Biochemist: Which surface of the target, a NUDIX hydrolase from Actinomycetes, does this 79-residue minibinder cover?

The target is MTPSPATPVIDTHVILRDGDKVLLSQRGGPYGYGRWHAPSGKLDAGEPLTNGAARELSEETGVEVDPEHLRLVHVVHHKQDAQTERIGLFFLATTWKGEPVNREPEKCLDLRWWSVHELPEDIIAYPEAGLLGYLKGGEQLTEHGWS

The starting binder is LEELAARLRAMSLEEMREFWRREFERATEKVARRRYGGPHPALEAKVLRGLDAMSDDDIDQMVMPELEMLANVDRMAEQ

In silico complex, binder last:
Amino acid sequence: MTPSPATPVIDTHVILRDGDKVLLSQRGGPYGYGRWHAPSGKLDAGEPLTNGAARELSEETGVEVDPEHLRLVHVVHHKQDAQTERIGLFFLATTWKGEPVNREPEKCLDLRWWSVHELPEDIIAYPEAGLLGYLKGGEQLTEHGWS
Amino acid sequence: LEELAARLRAMSLEEMREFWRREFERATEKVARRRYGGPHPALEAKVLRGLDAMSDDDIDQMVMPELEMLANVDRMAEQ
Repeated sequence: MTPSPATPVIDTHVILRDGDKVLLSQRGGPYGYGRWHAPSGKLDAGEPLTNGAARELSEETGVEVDPEHLRLVHVVHHKQDAQTERIGLFFLATTWKGEPVNREPEKCLDLRWWSVHELPEDIIAYPEAGLLGYLKGGEQLTEHGWS
Repeated sequence: LEELAARLRAMSLEEMREFWRREFERATEKVARRRYGGPHPALEAKVLRGLDAMSDDDIDQMVMPELEMLANVDRMAEQ
């Protein structure tokens, strides 16, 4: 086997935090129906990470955040399957403009503030690793799905 | 399950979308038969709208065994 450079998918996640509460989105389609995750999406080619994170947050919730106010708080290196890896960048936002509104009702059942002390049990495992990694503090990297 | 992932990685995104459309069509027929005794157009439409609304990233990430597909469709039927 000849090794080659890794080519992971890059996605961004925004932990929108108001005091002890974080905003989560509940999936509505057949993939992960009813499960929770942070606003997130795949980075576009030629797009800086913080611009991508801000863009996804705005598209999903209408909340506007200045990319300069996004703070990287955790990274998850996720092994999705034998051939696919992801690098998930988890950004914290504590200041923003607007109130969250479900802008994607075909994909999202509910947007809801959750206490960090009473998070739902049914968070999608991959973004859950990033959220919990941030909340625990300490190490800022999680290797998820590598065994 | 790793065989399914390998099959999906050999597909284009367009092929993946068609694959899942067919798989969920079958899952929806099974759920509709169990819940309603036969075809249920409203559930069929709801599942198709959900699939069509999925982003390319969601499609690229999806590896789902039949039991999970049935459970998701069943939950969609409850809502």

Structural biologist: It covers a target loop bearing Pro30, Tyr31 and Tyr33, charged strand residues including Asp11, Arg27, Lys42 and Arg86, and patches around Asp81 and Glu106. All structures and binding effects here are computed predictions, not measurements. Each variant is compared with the parent, the best binder so far.

Biochemist: Take p.Ala6Asp, in the binder's first helix, where alanine just grazes target Gln83.

Structural biologist: It ranks about level with the parent, which stays. Aspartate also only grazes Gln83, so the site is probably too peripheral for its charge to matter.

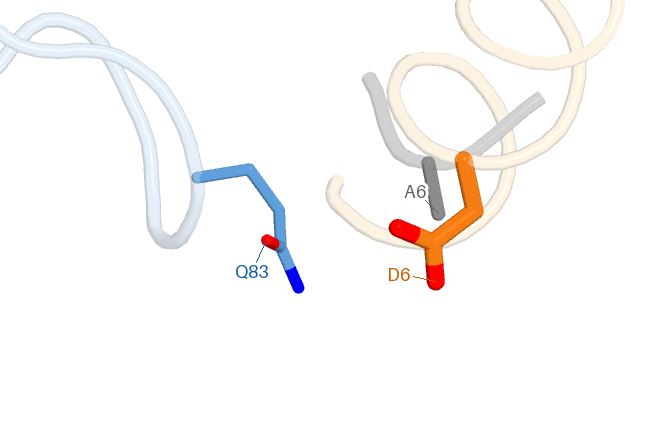
The p.Ala6Asp mutation beside target Gln83, with the old side chain gray, the new one orange and target residues blue. Throughout, dashed lines are the polar contacts of just the one model drawn; the text follows the consensus of the predictions, so the two can differ.

Biochemist: Binder Ala53, in helix 3, rests against target Glu106. What does p.Ala53Ile do?

Structural biologist: That variant ranks far lower and has no reliable placement on the target. A bulky, branched side chain may not fit where a methyl group does.

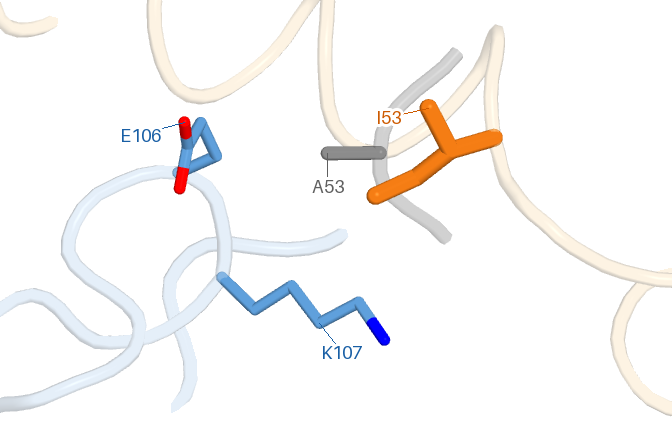
The p.Ala53Ile site with target Glu106 and Lys107.

Biochemist: What about p.Arg49Lys, p.Met62Lys and p.Arg75Lys together? The binder's Arg49 in helix 3 and Arg75 in helix 5 brush target Glu106 and Tyr33 respectively, while its loop residue Met62 lies against target Tyr31.

Structural biologist: The trio ranks far lower, and its pose is uncertain. Putting a charge in place of methionine against an aromatic ring is a plausible cost, but the three effects cannot be separated.

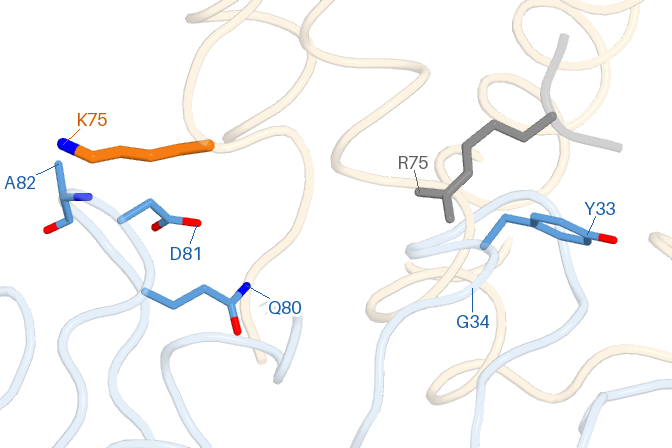
The p.Arg75Lys mutation, overlaid on the parent's pose, near target Tyr33, Gln80 and Asp81.

Biochemist: In binder helix 5, Met76 contacts target Gly29, Pro30 and Tyr33. How does p.Met76Trp fare?

Structural biologist: It ranks lower, with no dependable binding geometry. Flexible methionine can probably follow the contour of this loop in a way that a rigid indole cannot.

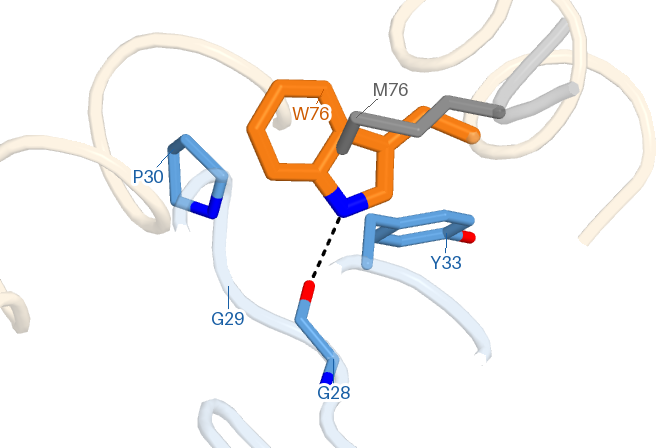
The p.Met76Trp site with target Gly28, Gly29, Pro30 and Tyr33.

Biochemist: Consider p.Arg49Gln, p.Asp58Ile and p.Met64Gln. Besides binder Arg49's light touch on target Glu106, Asp58 in helix 4 forms a salt bridge with target Arg27, and both it and the binder's loop residue Met64 meet target Tyr31.

Structural biologist: This combination ranks far lower, and no pose is trustworthy. Isoleucine cannot make the salt bridge, which may explain the drop, though either glutamine could contribute.

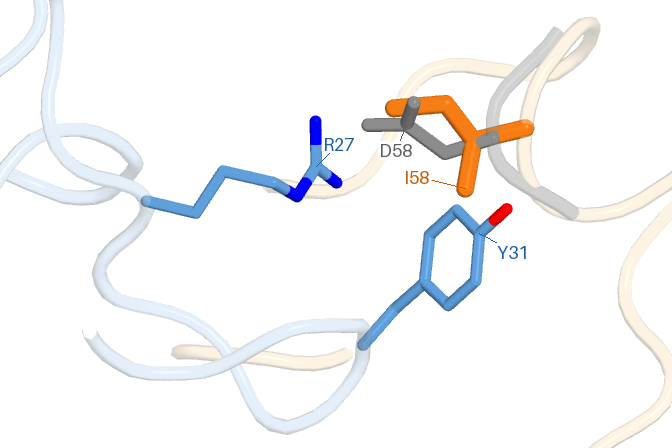
The p.Asp58Ile mutation, superimposed on the parent's pose, with target Arg27 and Tyr31.

Biochemist: Binder Ala5, in helix 1, sits against target Asp81. And p.Ala5Ser?

Structural biologist: Serine ranks lower, and the binder's placement becomes unclear. It is less helix-friendly than alanine and its hydroxyl may lack a partner, but the contacts offer no firm explanation.

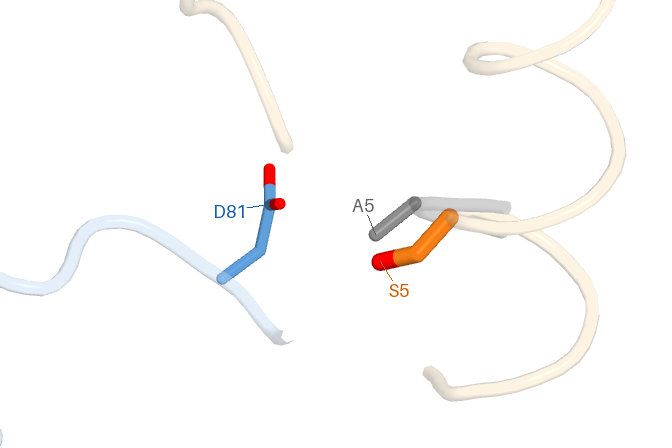
The p.Ala5Ser mutation beside target Asp81, overlaid on the parent's pose.

Biochemist: What if p.Arg49Leu alone replaces the binder arginine that skims target Glu106?

Structural biologist: The variant ranks lower and lacks a convincing pose. Even a light contact may benefit from a long, positive side chain near glutamate. Lysine keeps that charge, but its variant carries other mutations and cannot settle the point.

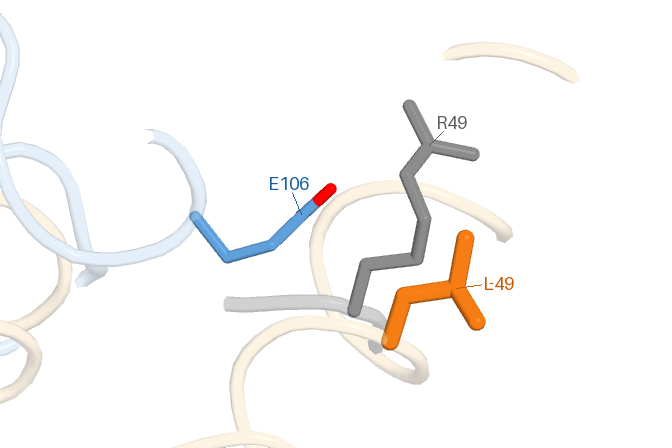
The p.Arg49Leu mutation near target Glu106, placed on the parent's pose.

Biochemist: Binder Asn72, in helix 5, leans on target Pro30 and hydrogen-bonds to its backbone. What happens with p.Asn72Thr?

Structural biologist: It ranks higher and becomes the parent. Threonine stays against Pro30 without the hydrogen bond. Elsewhere, binder Met64 loses contact with target Tyr31, and binder Met76 with Pro30. Threonine's methyl may suit the proline ring, though these contacts do not really explain the gain.

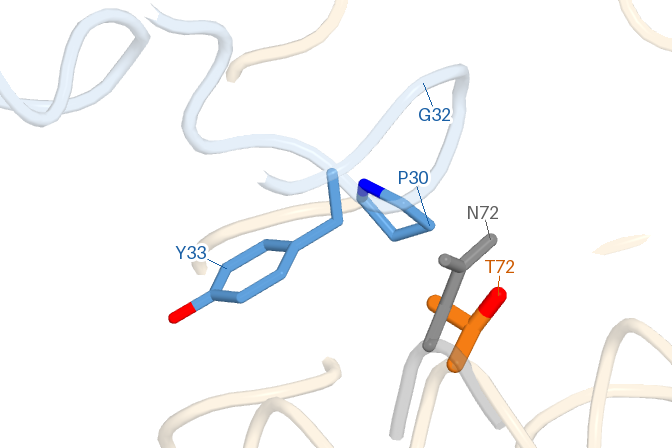
The p.Asn72Thr site with target Pro30, Gly32 and Tyr33.

Biochemist: In this parent, binder Asp57 in helix 4 forms salt bridges with target Lys42 and Arg86, while lying near the like-charged target Asp11. How about p.Asp57Tyr?

Structural biologist: Tyrosine ranks far lower here, leaving the pose unresolved. In this background, losing the salt bridges may cost more than relieving the repulsion gains.

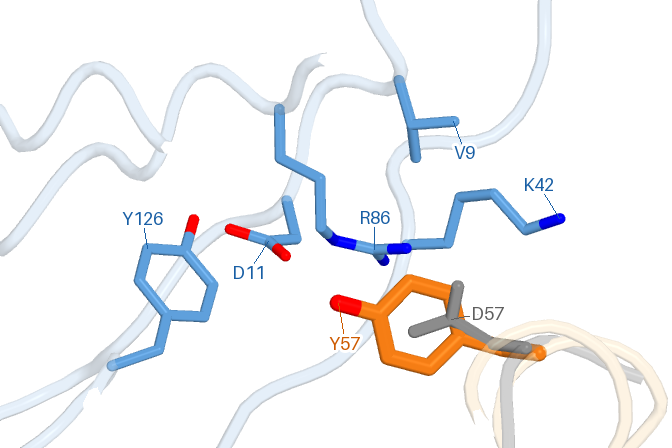
The p.Asp57Tyr mutation, overlaid on the parent's pose, among target Asp11, Lys42, Arg86 and Tyr126.

Biochemist: And p.Asp58Trp, replacing the binder aspartate that pairs with target Arg27 and touches Tyr31?

Structural biologist: It ranks far lower, with no credible placement. This isolates position 58 and suggests that a small acid suits the spot, since tryptophan both removes the charge and adds bulk.

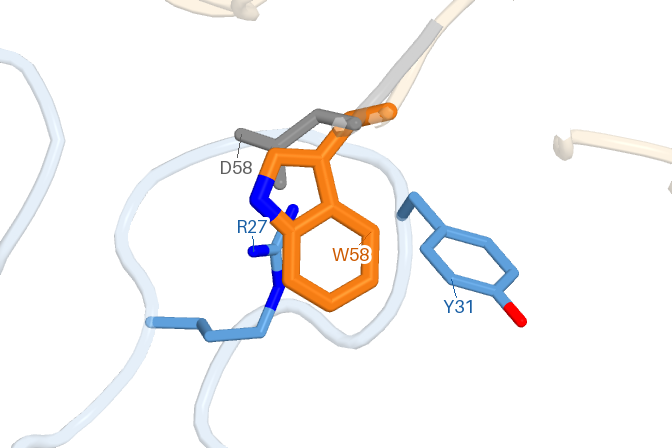
The p.Asp58Trp site with target Arg27 and Tyr31.

Biochemist: Suppose p.Thr28Ile, p.Asp57Tyr and p.Leu70Gln come together. Binder Thr28 in helix 2 and Leu70 in helix 5 have no consistent target contact, and binder Asp57 still bridges to target Lys42 and Arg86, near Asp11.

Structural biologist: Together they rank higher, and all three enter the parent. Binder Tyr57 lies against target Asp11, Ser40, Gly41 and Lys42 and hydrogen-bonds to His13. Binder Asp60 gains salt bridges with target Lys42 and Arg86, apparently taking over Asp57's role. Binder Gln61 gains contact with target Tyr126 and loses a hydrogen bond to Tyr31.

Binder Ile28 and Gln70 still make no lasting target contact. Since tyrosine alone ranks far lower, one or both may adjust the binder's helices to accommodate it, but no single mutation earns the credit.

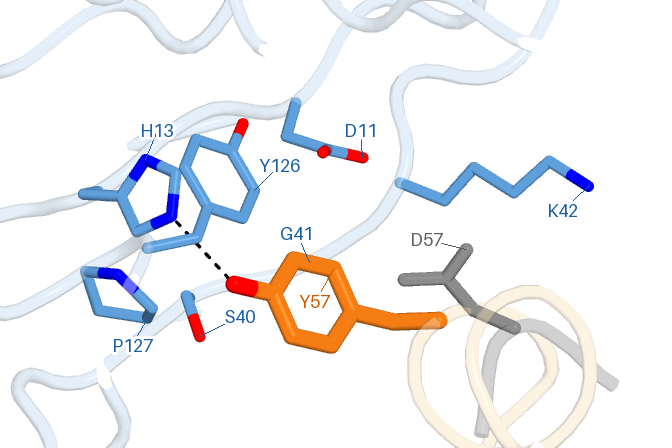
The p.Asp57Tyr site with target Asp11, His13, Ser40, Gly41 and Lys42.

Biochemist: Binder Asp60, in helix 4, now has those salt bridges and a backbone hydrogen bond to target Gln80. What does p.Asp60Glu do?

Structural biologist: Despite keeping the charge, it ranks far lower and has no reliable pose. The extra methylene probably carries the carboxylate out of position for target Lys42 and Arg86.

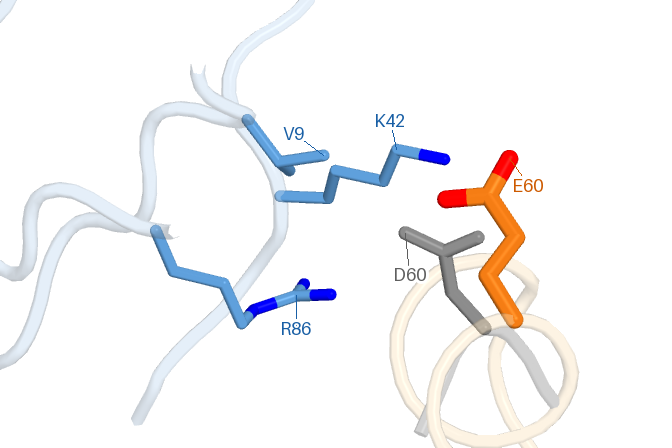
The p.Asp60Glu mutation, superimposed on the parent's pose, with target Val9, Lys42 and Arg86.

Biochemist: From binder helix 2, Phe24 presses on target Pro30. What about p.Phe24Tyr?

Structural biologist: That one ranks lower, although tyrosine still meets Pro30. The added hydroxyl may be poorly accommodated in this nonpolar contact.

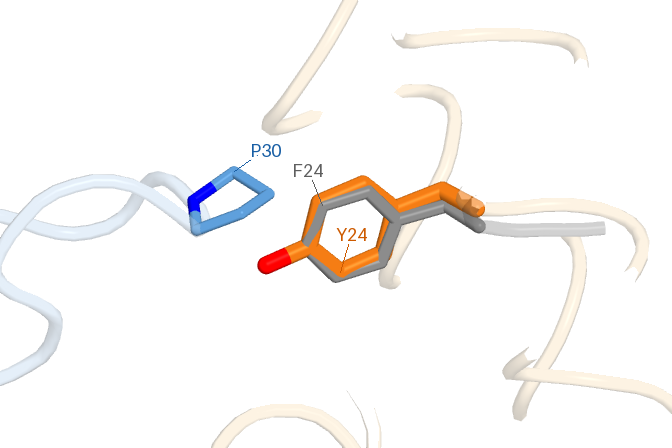
The p.Phe24Tyr site beside target Pro30.

Biochemist: Take p.Lys46Met, p.Tyr57Arg and p.Asp58Trp. Binder Lys46, in helix 3, grazes target Tyr33. Binder Tyr57 contacts target Asp11, His13 and Ser40 through Lys42, and binder Asp58 meets target Arg27 and Tyr31.

Structural biologist: The set ranks far lower, with the placement in doubt. Tryptophan at 58 is costly alone in an earlier parent and could suffice. Arginine at 57 might also be repelled by target Lys42, but its effect is not isolated.

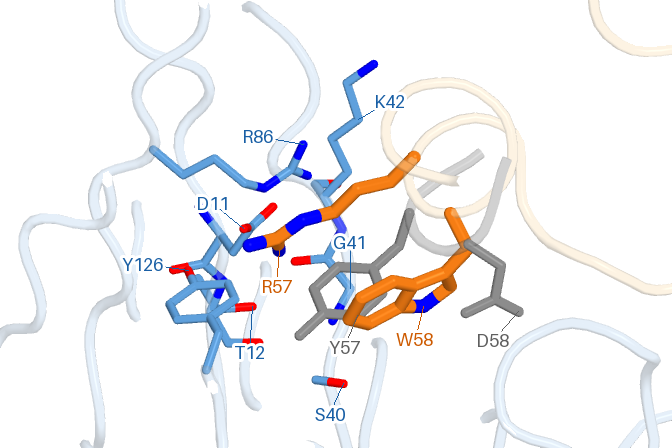
The p.Tyr57Arg and p.Asp58Trp mutations, overlaid on the parent's pose, with target Asp11, Lys42, Arg86 and Tyr126.

Biochemist: The binder's C-terminal Gln79 rests on target Tyr33. How does p.Gln79Asp compare?

Structural biologist: Aspartate ranks higher and is carried forward. It keeps that contact and adds a hydrogen bond to Tyr33. A carboxylate is a good acceptor for a tyrosine hydroxyl, which likely accounts for the gain.

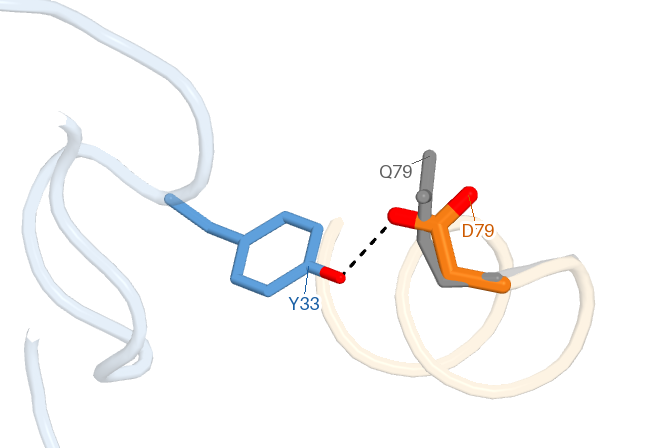
The p.Gln79Asp site beside target Tyr33.

Biochemist: Binder Arg7, in helix 1, has no persistent target contact. What comes of p.Arg7Glu?

Structural biologist: The ranking is essentially unchanged, and the parent stays. Glutamate makes no regular contact either, so the charge reversal is probably too remote to matter.

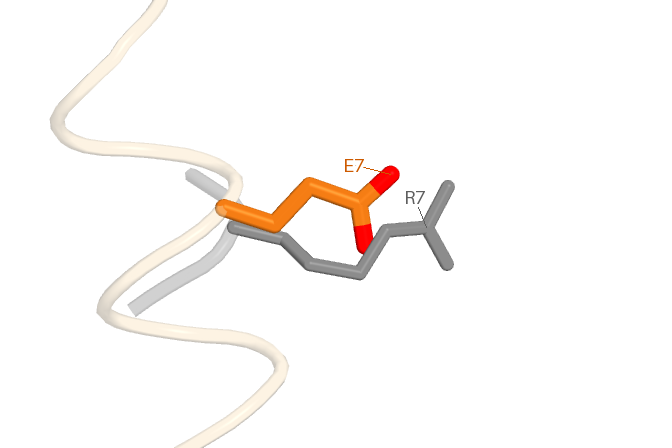
The p.Arg7Glu site, with no target residue close enough to draw.

Biochemist: Binder Leu51, in helix 3, also touches target Pro30. And p.Leu51Phe?

Structural biologist: Phenylalanine ranks lower. It still contacts Pro30, and binder Arg9 gains a salt bridge with target Asp81, so lost contacts do not explain the drop. The larger ring may crowd its neighbours.

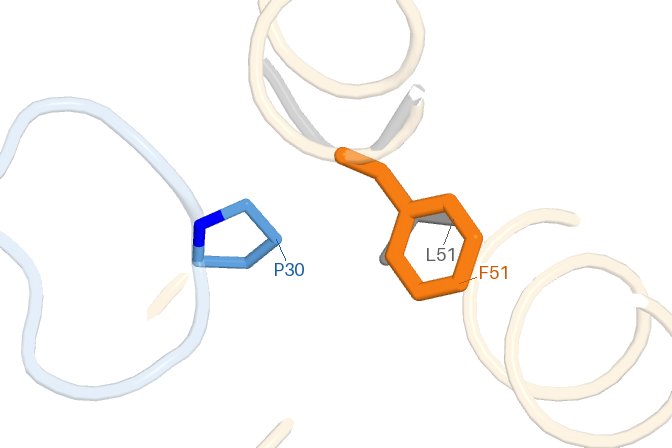
The p.Leu51Phe site beside target Pro30.

Biochemist: Which design comes out best overall?

Structural biologist: The one carrying p.Thr28Ile, p.Asp57Tyr, p.Leu70Gln, p.Asn72Thr and p.Gln79Asp. It ranks far higher than the start, and its interface is predicted with confidence.

Its sequence is LEELAARLRAMSLEEMREFWRREFERAIEKVARRRYGGPHPALEAKVLRGLDAMSDYDIDQMVMPELEMQATVDRMAED

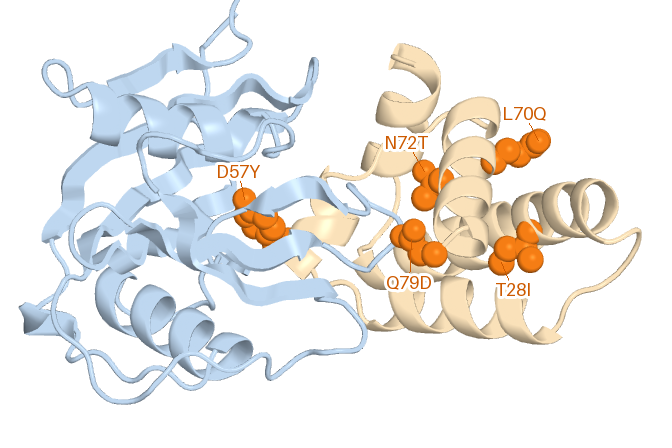
The final complex, with the target pale blue, the binder pale orange and side chains that differ from the start as orange spheres.

Biochemist: So what does this target want from a binder?

Structural biologist: The predictions favor precisely sized acids facing its basic residues: binder Asp58 for target Arg27, and binder Asp60 for target Lys42 and Arg86. Binder Tyr57 suits the patch around target Asp11 and His13, but is favored only in the company of binder Ile28 and Gln70.

On the target's loop, they favor close, largely nonpolar packing. Binder Phe24, Leu51, Met54, Thr72 and Met76 surround Pro30, while binder Met54, Gln61 and Met62 meet Tyr31, and binder Asp79 hydrogen-bonds to Tyr33. At the edges, they favor small alanines at binder positions 5 and 53, and binder Arg49, which forms a salt bridge with target Glu106 in the final model.

They disfavor extra bulk at binder positions 51, 53 and 76, added hydroxyls at 5 and 24, replacing the acid at 58 with a bulky nonpolar group, and lengthening the one at 60 by even a single carbon.